# Reading the surface of a gluconokinase with a helical minibinder

A phenylalanine sits on a loop of this gluconokinase from Verrucomicrobiota, just beyond a run of positively charged residues. A 63-residue minibinder is modelled against this loop and the neighbouring surface, mainly through its second helix.

Target sequence: MIIILMGVCGSGKSTVGRKLSERLNFKFIEGDSFHSDENIKKMSSGSPLTESDREPWLKTIRNEIDKNLSNDKNSVITCSALSKKSREILGIERCEVKLIYLHAKYSVLAGRLGRRKNHFMPSGLLESQFKALEEPGEKEAIYVDVDRNVSKIIGQIIKEI

Starting binder: MSPAREEELEFAEEQFEILERMREAIERMYRNGGDERIVGRLYRKWFRMWKRADDEFFEVTAQ

Modelled complex:
Amino acid sequence: MIIILMGVCGSGKSTVGRKLSERLNFKFIEGDSFHSDENIKKMSSGSPLTESDREPWLKTIRNEIDKNLSNDKNSVITCSALSKKSREILGIERCEVKLIYLHAKYSVLAGRLGRRKNHFMPSGLLESQFKALEEPGEKEAIYVDVDRNVSKIIGQIIKEI
Amino acid sequence: MSPAREEELEFAEEQFEILERMREAIERMYRNGGDERIVGRLYRKWFRMWKRADDEFFEVTAQ
């Protein structure tokens, strides 16, 4: 089984992914670790990635999914996967792949990110990610509201997968 | 929020201040013609540290 955690920045993909993988004894794979140095520089400057920036990154994650499936390995993978194109590249239609959509209202996520006192403010990135978001159909993903504590988030995912 | 949780929040916020100073230093190295391989490794190290700080911040604030 491959579990993909999707959602915008600030939705808690990494936290939920680590805790879920520990509970399930699954491998944890941080999708952002596969970004090129150029993508990292662009994101570090506060600029959104284009589709052409994302495509090689998504193909690398797809290869990791395919390796785990052919080796009969279970994993939890984080990836924003905001567009239908992104999800097609990842191959979410396969029955061995479970897509989890970590969602909340823009105001909830913006409020969380706005609490930081540093000069690196991802609020602009959050807005661009919401504009890029093509929400999955309810038959394509398990919808999980992240405006709750993490233990309730994990409990729902375990119950519904 | 408990006193222990408040300390965790303060620590997480302080990490972002440190990370911002680090990011600015890397940017200065890049603009001043620093070796692109070294600058690239520093950006990747910064990104990993930022992801960890962001993760800890989410955990503290998702109560």
């Amino acid at each position: 089984m491959i579990i993909i955690l999707m959602g915008v920045c600030g939705s808690g993909k990494s936290t939920v992914g680590r805790k879920l993988s520990e509970r399930l004894n699954f491998k944890f794979i941080e999708g952002d670790s596969f970004h090129s140095d150029e993508n990292i520089k662009k994101m570090s400057s506060g600029s959104p990635l284009t589709e052409s920036d994302r495509e090689p990154w998504l193909k690398t994650i797809r290869n990791e999914i395919d390796k785990n499936l052919s080796n009969d390995k279970n994993s939890v993978i984080t990836c924003s996967a905001l567009s239908k194109k992104s999800r097609e590249i990842l191959g979410i239609e396969r029955c061995e792949v479970k897509l989890i959509y970590l969602h909340a209202k823009y105001s909830v996520l913006a409020g969380r990110l706005g609490r930081r006192k540093n000069h690196f403010m991802p609020s602009g990135l959050l807005e661009s990610q919401f504009k890029a978001l093509e929400e999955p159909g309810e038959k394509e993903a398990i919808y999980v509201d992240v405006d709750r504590n993490v233990s309730k988030i994990i409990g729902q995912i375990i119950k519904e997968i | 929020m408990s006193p222990a949780r408040e300390e965790e929040l303060e620590f997480a916020e302080e990490q972002f201040e440190i990370l911002e100073r680090m990011r600015e230093a890397i940017e200065r190295m890049y603009r001043n013609g620093g070796d692109e391989r070294i600058v690239g490794r520093l950006y990747r190290k910064w990104f990993r540290m930022w992801k960890r700080a962001d993760d800890e911040f989410f955990e503290v604030t998702a109560q």

Structures and binding effects here are model predictions, and experiments might show otherwise. All mutations are in the binder, and each variant is compared with the current lead, initially the starting design.

## 1. Positions 40 and 55

The first variant changes G to D at position 40 and D to S at position 55, both in helix 2. G40 has no steady contact, while D55 touches target S14, hydrogen-bonds to T15 and pairs with R18.

The variant is predicted to bind more tightly and becomes the current lead. S55 hydrogen-bonds to target T15 and R18, and D40 forms a salt bridge with target K41 despite lying near the like-charged D37. Either mutation could be responsible.

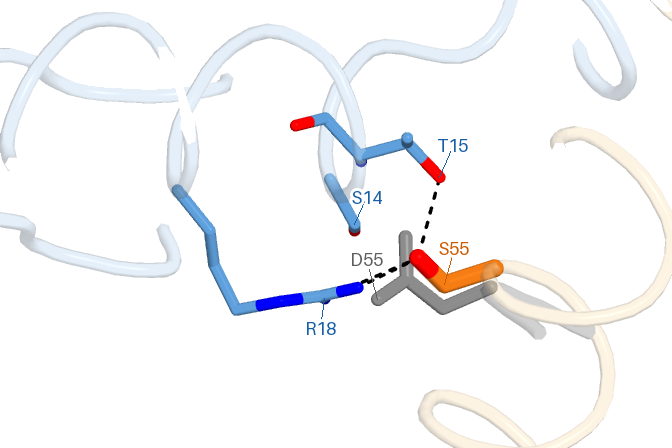
D to S at position 55 beside target S14, T15 and R18, with the old side chain gray, the new one orange and target residues blue. The close-ups each come from a single predicted structure, whose polar contacts are dashed; the text goes by what most predictions agree on, which may be fewer bonds.

## 2. Positions 46 and 61

Next come W to F at position 46 and T to Y at position 61. W46 rests on target S44 and F120; T61 grazes target R112.

The variant likely ranks alongside the current lead, which stays. F46 keeps both partners, so a smaller ring seems sufficient. Y61 lies against target R112 and R115 without evident benefit.

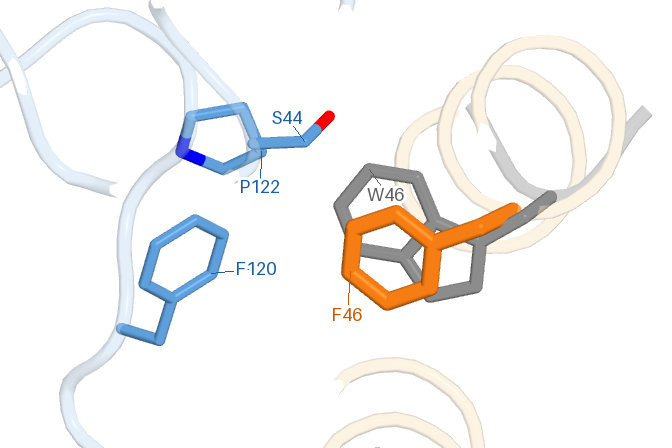
W to F at position 46, with target S44, F120 and P122.

## 3. Positions 13 and 44

This variant changes E to M at position 13, in helix 1, and R to E at position 44. E13 touches target K117. R44 bonds to the target's H35 backbone, pairs with D37 and leans on I40.

The computed effect is strongly detrimental. M13 shifts to target R115, while E44 loses the arginine's contacts and puts a negative charge near target D37, a likely source of repulsion.

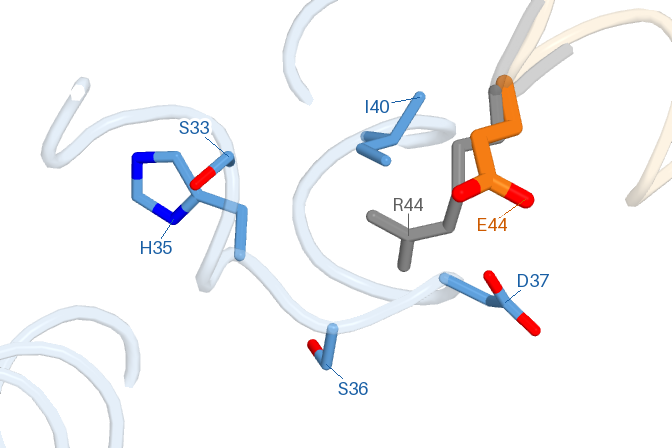
R to E at position 44, with target H35, D37 and I40.

## 4. Positions 17 and 62

Here the mutations are E to D at position 17 and A to G at position 62. E17 lies against target K117, and A62 brushes target R112, R148, N149 and V150.

Predicted affinity is compromised. D17 trades K117 for a hydrogen bond to target N118, and G62 no longer reaches V150. Both new residues favor helices less, which may contribute.

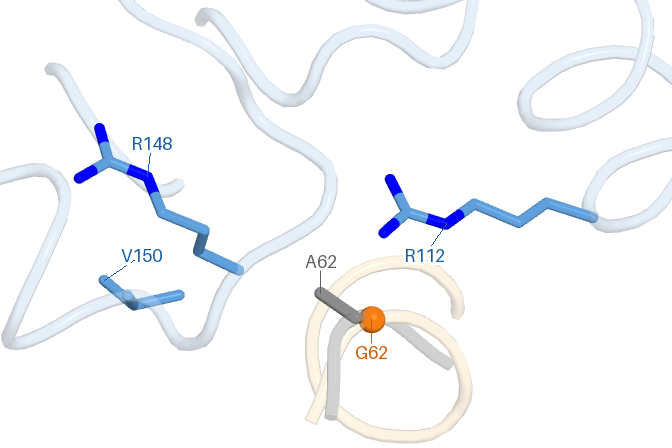
A to G at position 62, with target R112, R148 and V150.

## 5. Positions 13 and 54

E to Q at position 13 accompanies D to F at position 54. E13 touches target K117, and D54 forms a salt bridge with target R116.

The variant is predicted to bind far more loosely. Q13 makes only glancing contact, and F54 settles against target C9, G10 and L113. That packing apparently cannot replace the charge pair, though position 13 may share the cost.

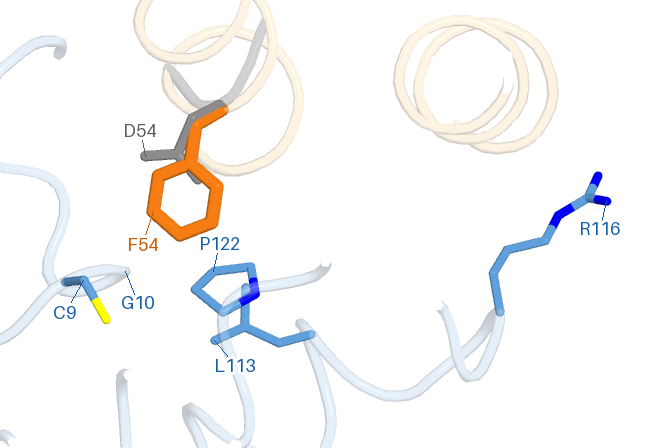
D to F at position 54, with target C9, G10, L113 and R116.

## 6. Positions 46 and 48

W to F at position 46 returns, now with R to F at position 48. W46 contacts target S44 and F120; R48 has no lasting partner.

This variant likely ranks higher and becomes the current lead. F46 preserves its contacts, and F48 covers target D32 and S33. Since variant 2 also carried F46 without gain, the new surface covered by F48 is the likelier cause.

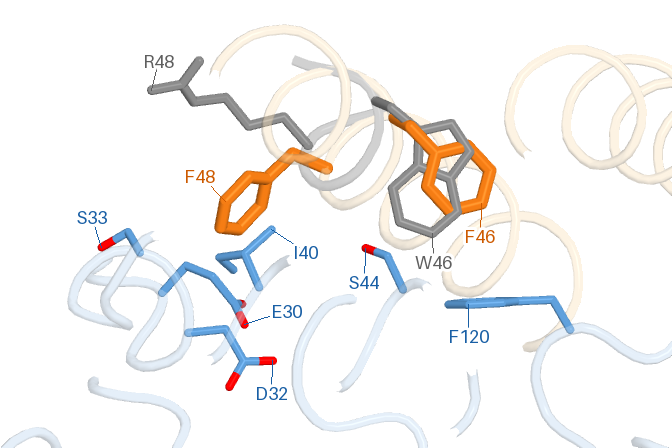
W to F at position 46 and R to F at position 48, with target D32, S33, S44 and F120.

## 7. Positions 51 and 59

The mutations are K to N at position 51 and E to T at position 59. K51 pairs with target E30 and D32, while E59 touches target T15 and pairs with K19.

The modelled effect is severely detrimental. Both replacements hardly reach the target, and binder S55 loses a hydrogen bond to T15. Short, neutral side chains probably cannot substitute for these salt bridges.

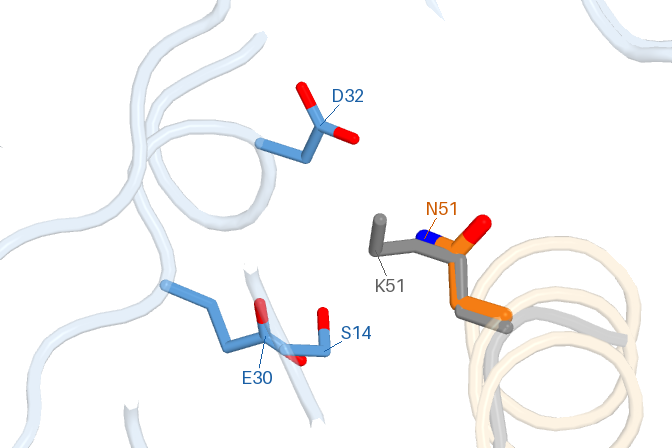
K to N at position 51, with target S14, E30 and D32.

## 8. Positions 44 and 48

R to L at position 44 is combined with F to G at position 48. R44 engages target H35, D37 and I40; F48 covers target D32 and S33.

Expected affinity falls sharply. L44 touches D37 and I40 but can form neither polar bond, and G48 has no stable contact. Both losses plausibly matter.

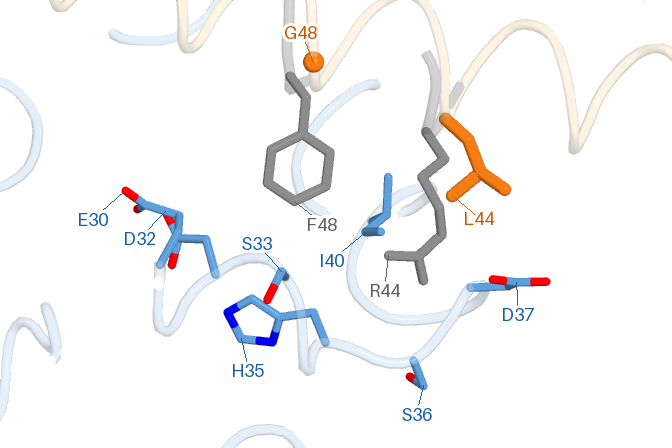
R to L at position 44 and F to G at position 48, with target D32, S33, H35, D37 and I40.

## 9. Positions 30 and 62

This variant changes Y to D at position 30, in helix 1, and A to N at position 62. Y30 skims target K41, and A62 lightly touches target R112, R148, N149 and V150.

Binding is predicted to tighten, making this the current lead. D30 takes over the K41 salt bridge from binder D40. N62 hydrogen-bonds to target R112 and the backbones of V146, R148 and V150. This network may secure the helix end, although the mutations are not tested separately.

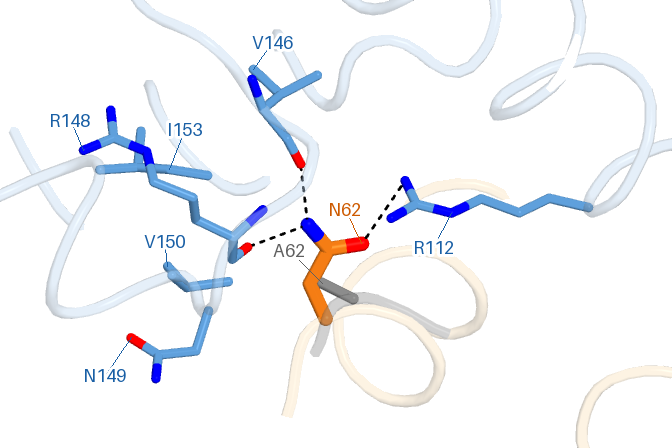
A to N at position 62, with target R112, V146, R148 and V150.

## 10. Positions 44 and 54

Next are R to Y at position 44 and D to Q at position 54. R44 engages target H35, D37 and I40, and D54 pairs with target R116.

The variant likely ranks below the current lead. Y44 keeps only I40, and Q54 makes faint contacts. As with earlier replacements at these positions, lost charge pairing is a reasonable explanation.

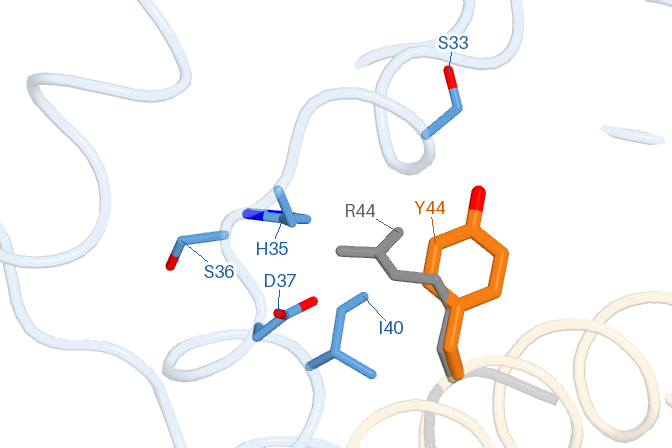
R to Y at position 44, with target H35, D37 and I40.

## 11. Positions 40 and 58

D to R at position 40 comes with F to M at position 58. D40 sits against target D37; F58 spans target S11, G12, T15, V146 and V150.

The computed effect is detrimental. R40 gains a salt bridge with target E38, but M58 retains only G12 and T15, and binder N62 loses its bond to V146. Methionine probably fills this site less well than a broad ring.

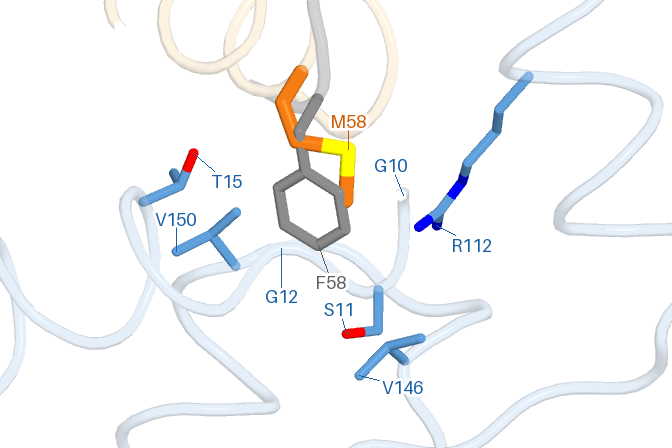
F to M at position 58, with target S11, G12, T15, V146 and V150.

## 12. Positions 13 and 40

The mutations are E to D at position 13 and D to N at position 40. E13 now pairs with target R115, and D40 lies near target D37.

Predicted affinity is conserved, and the current lead stays. D13 loses its salt bridge, while N40 touches D37 without repulsion. Either both changes matter little or they cancel.

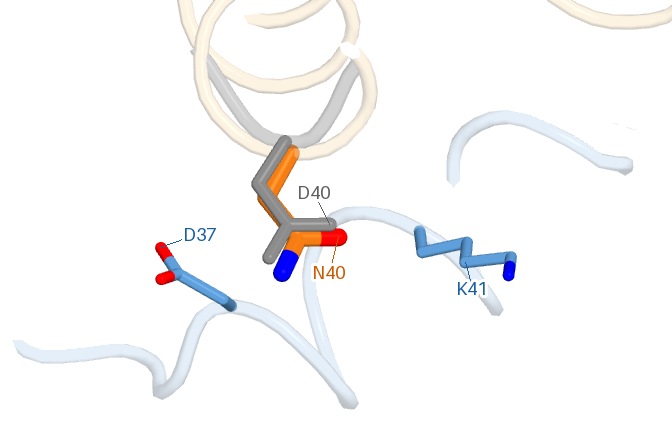
D to N at position 40, with target D37 and K41.

## 13. Positions 13 and 57

E to R at position 13 joins F to G at position 57. E13 pairs with target R115; F57 lies against target R112 and R116.

The variant is predicted to bind more loosely. R13 bonds to the R115 backbone but brings positive charge to a positive loop. G57 offers only a backbone bond to R116 and may loosen the helix, since binder F58 and N62 also lose contacts.

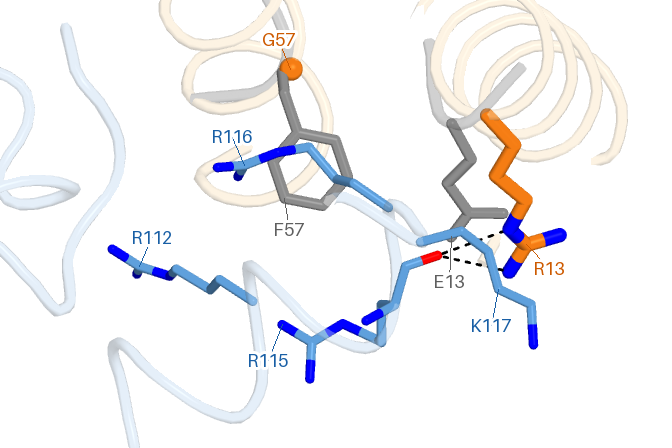
E to R at position 13 and F to G at position 57, with target R112, R115, R116 and K117.

## 14. Positions 61 and 62

This variant changes T to K at position 61 and N to Q at position 62. T61 grazes target R112, and N62 bonds to target R112, V146, R148 and V150.

It likely ranks below the current lead. Q62 preserves those hydrogen bonds, so suspicion falls on K61, whose charge approaches target R115.

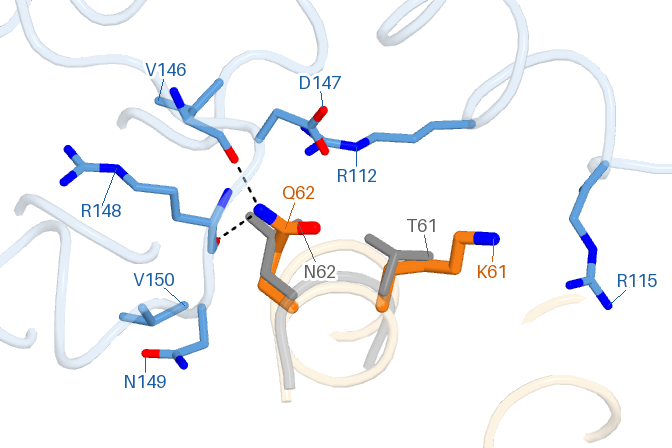
N to Q at position 62 and T to K at position 61, with target R112, R115, V146, R148 and V150.

## 15. Positions 17 and 57

E to A at position 17 is paired with F to Q at position 57. E17 forms a salt bridge with target K117, and F57 rests on target R112 and R116.

The modelled effect is inconsequential, leaving the current lead in place. A17 still touches K117 and bonds to it through the backbone. Q57 hydrogen-bonds to R116 and the R112 backbone, perhaps compensating for the ring.

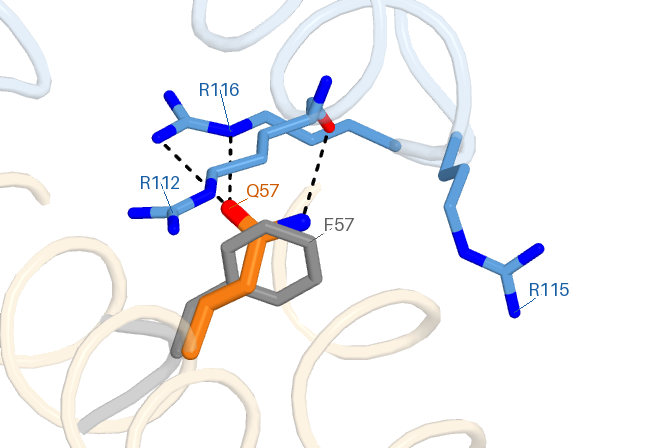
F to Q at position 57, with target R112, R115 and R116.

## 16. Positions 46 and 57

Here the mutations are F to W at position 46 and F to E at position 57. F46 contacts target S44 and F120; F57 contacts target R112 and R116.

Expected affinity is compromised. W46 keeps both partners, while E57 pairs with R116 but leaves R112, and binder E13 loses its R115 salt bridge. With other contacts gained, the structure does not clearly explain the decline.

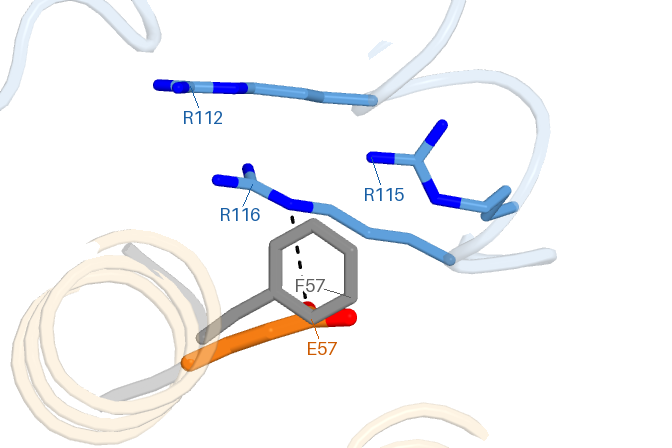
F to E at position 57, with target R112, R115 and R116.

## 17. Positions 13 and 46

E to F at position 13 accompanies F to K at position 46. E13 pairs with target R115, and F46 rests on target S44 and F120.

Binding is predicted to weaken. F13 lies against target R115 and R116, K46 loses F120, and binder D54 loses its R116 salt bridge. Removing the aromatic contact may be part of the cost.

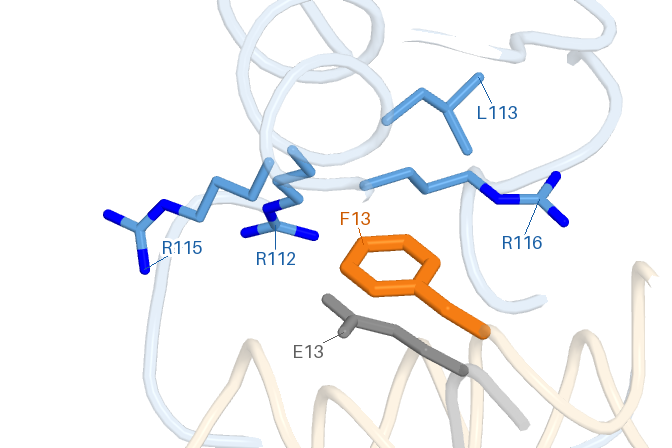
E to F at position 13 and F to K at position 46 are tested together, with the former shown beside target R112, R115 and R116.

## What the target wants

The best design is variant 9, which carries D30, D40, F46, F48, S55 and N62. It is predicted to bind far better than the start, with a confidently modelled interface.

Final binder: MSPAREEELEFAEEQFEILERMREAIERMDRNGGDERIVDRLYRKFFFMWKRADSEFFEVTNQ

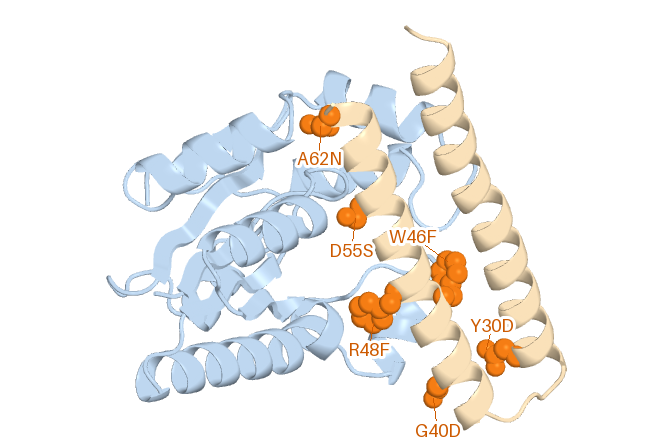
The final complex, with the target pale blue, the binder pale orange and the changed side chains as orange spheres.

Because mutations come in pairs, individual preferences remain inferences. The predictions favor matched charges along helix 2: binder R44 against target D37, K51 against E30 and D32, D54 against R116, and E59 against K19. They also favor aromatic rings at binder position 46 against target F120, at 48 over D32 and S33, and at 58 between T15 and V146. Binder F47 and W50, never varied, add packing around target F120.

At the edges, the favored design has a small hydrogen-bonding residue at position 55, an acid at 30 facing target K41, and an amide at 62 that reaches the target backbone. Positions 13, 17, 40 and 57 accept some substitutions, including glutamine at 57. The predictions argue against removing the helix 2 salt bridges, placing glycine at contact positions, or adding positive charge beside target R115.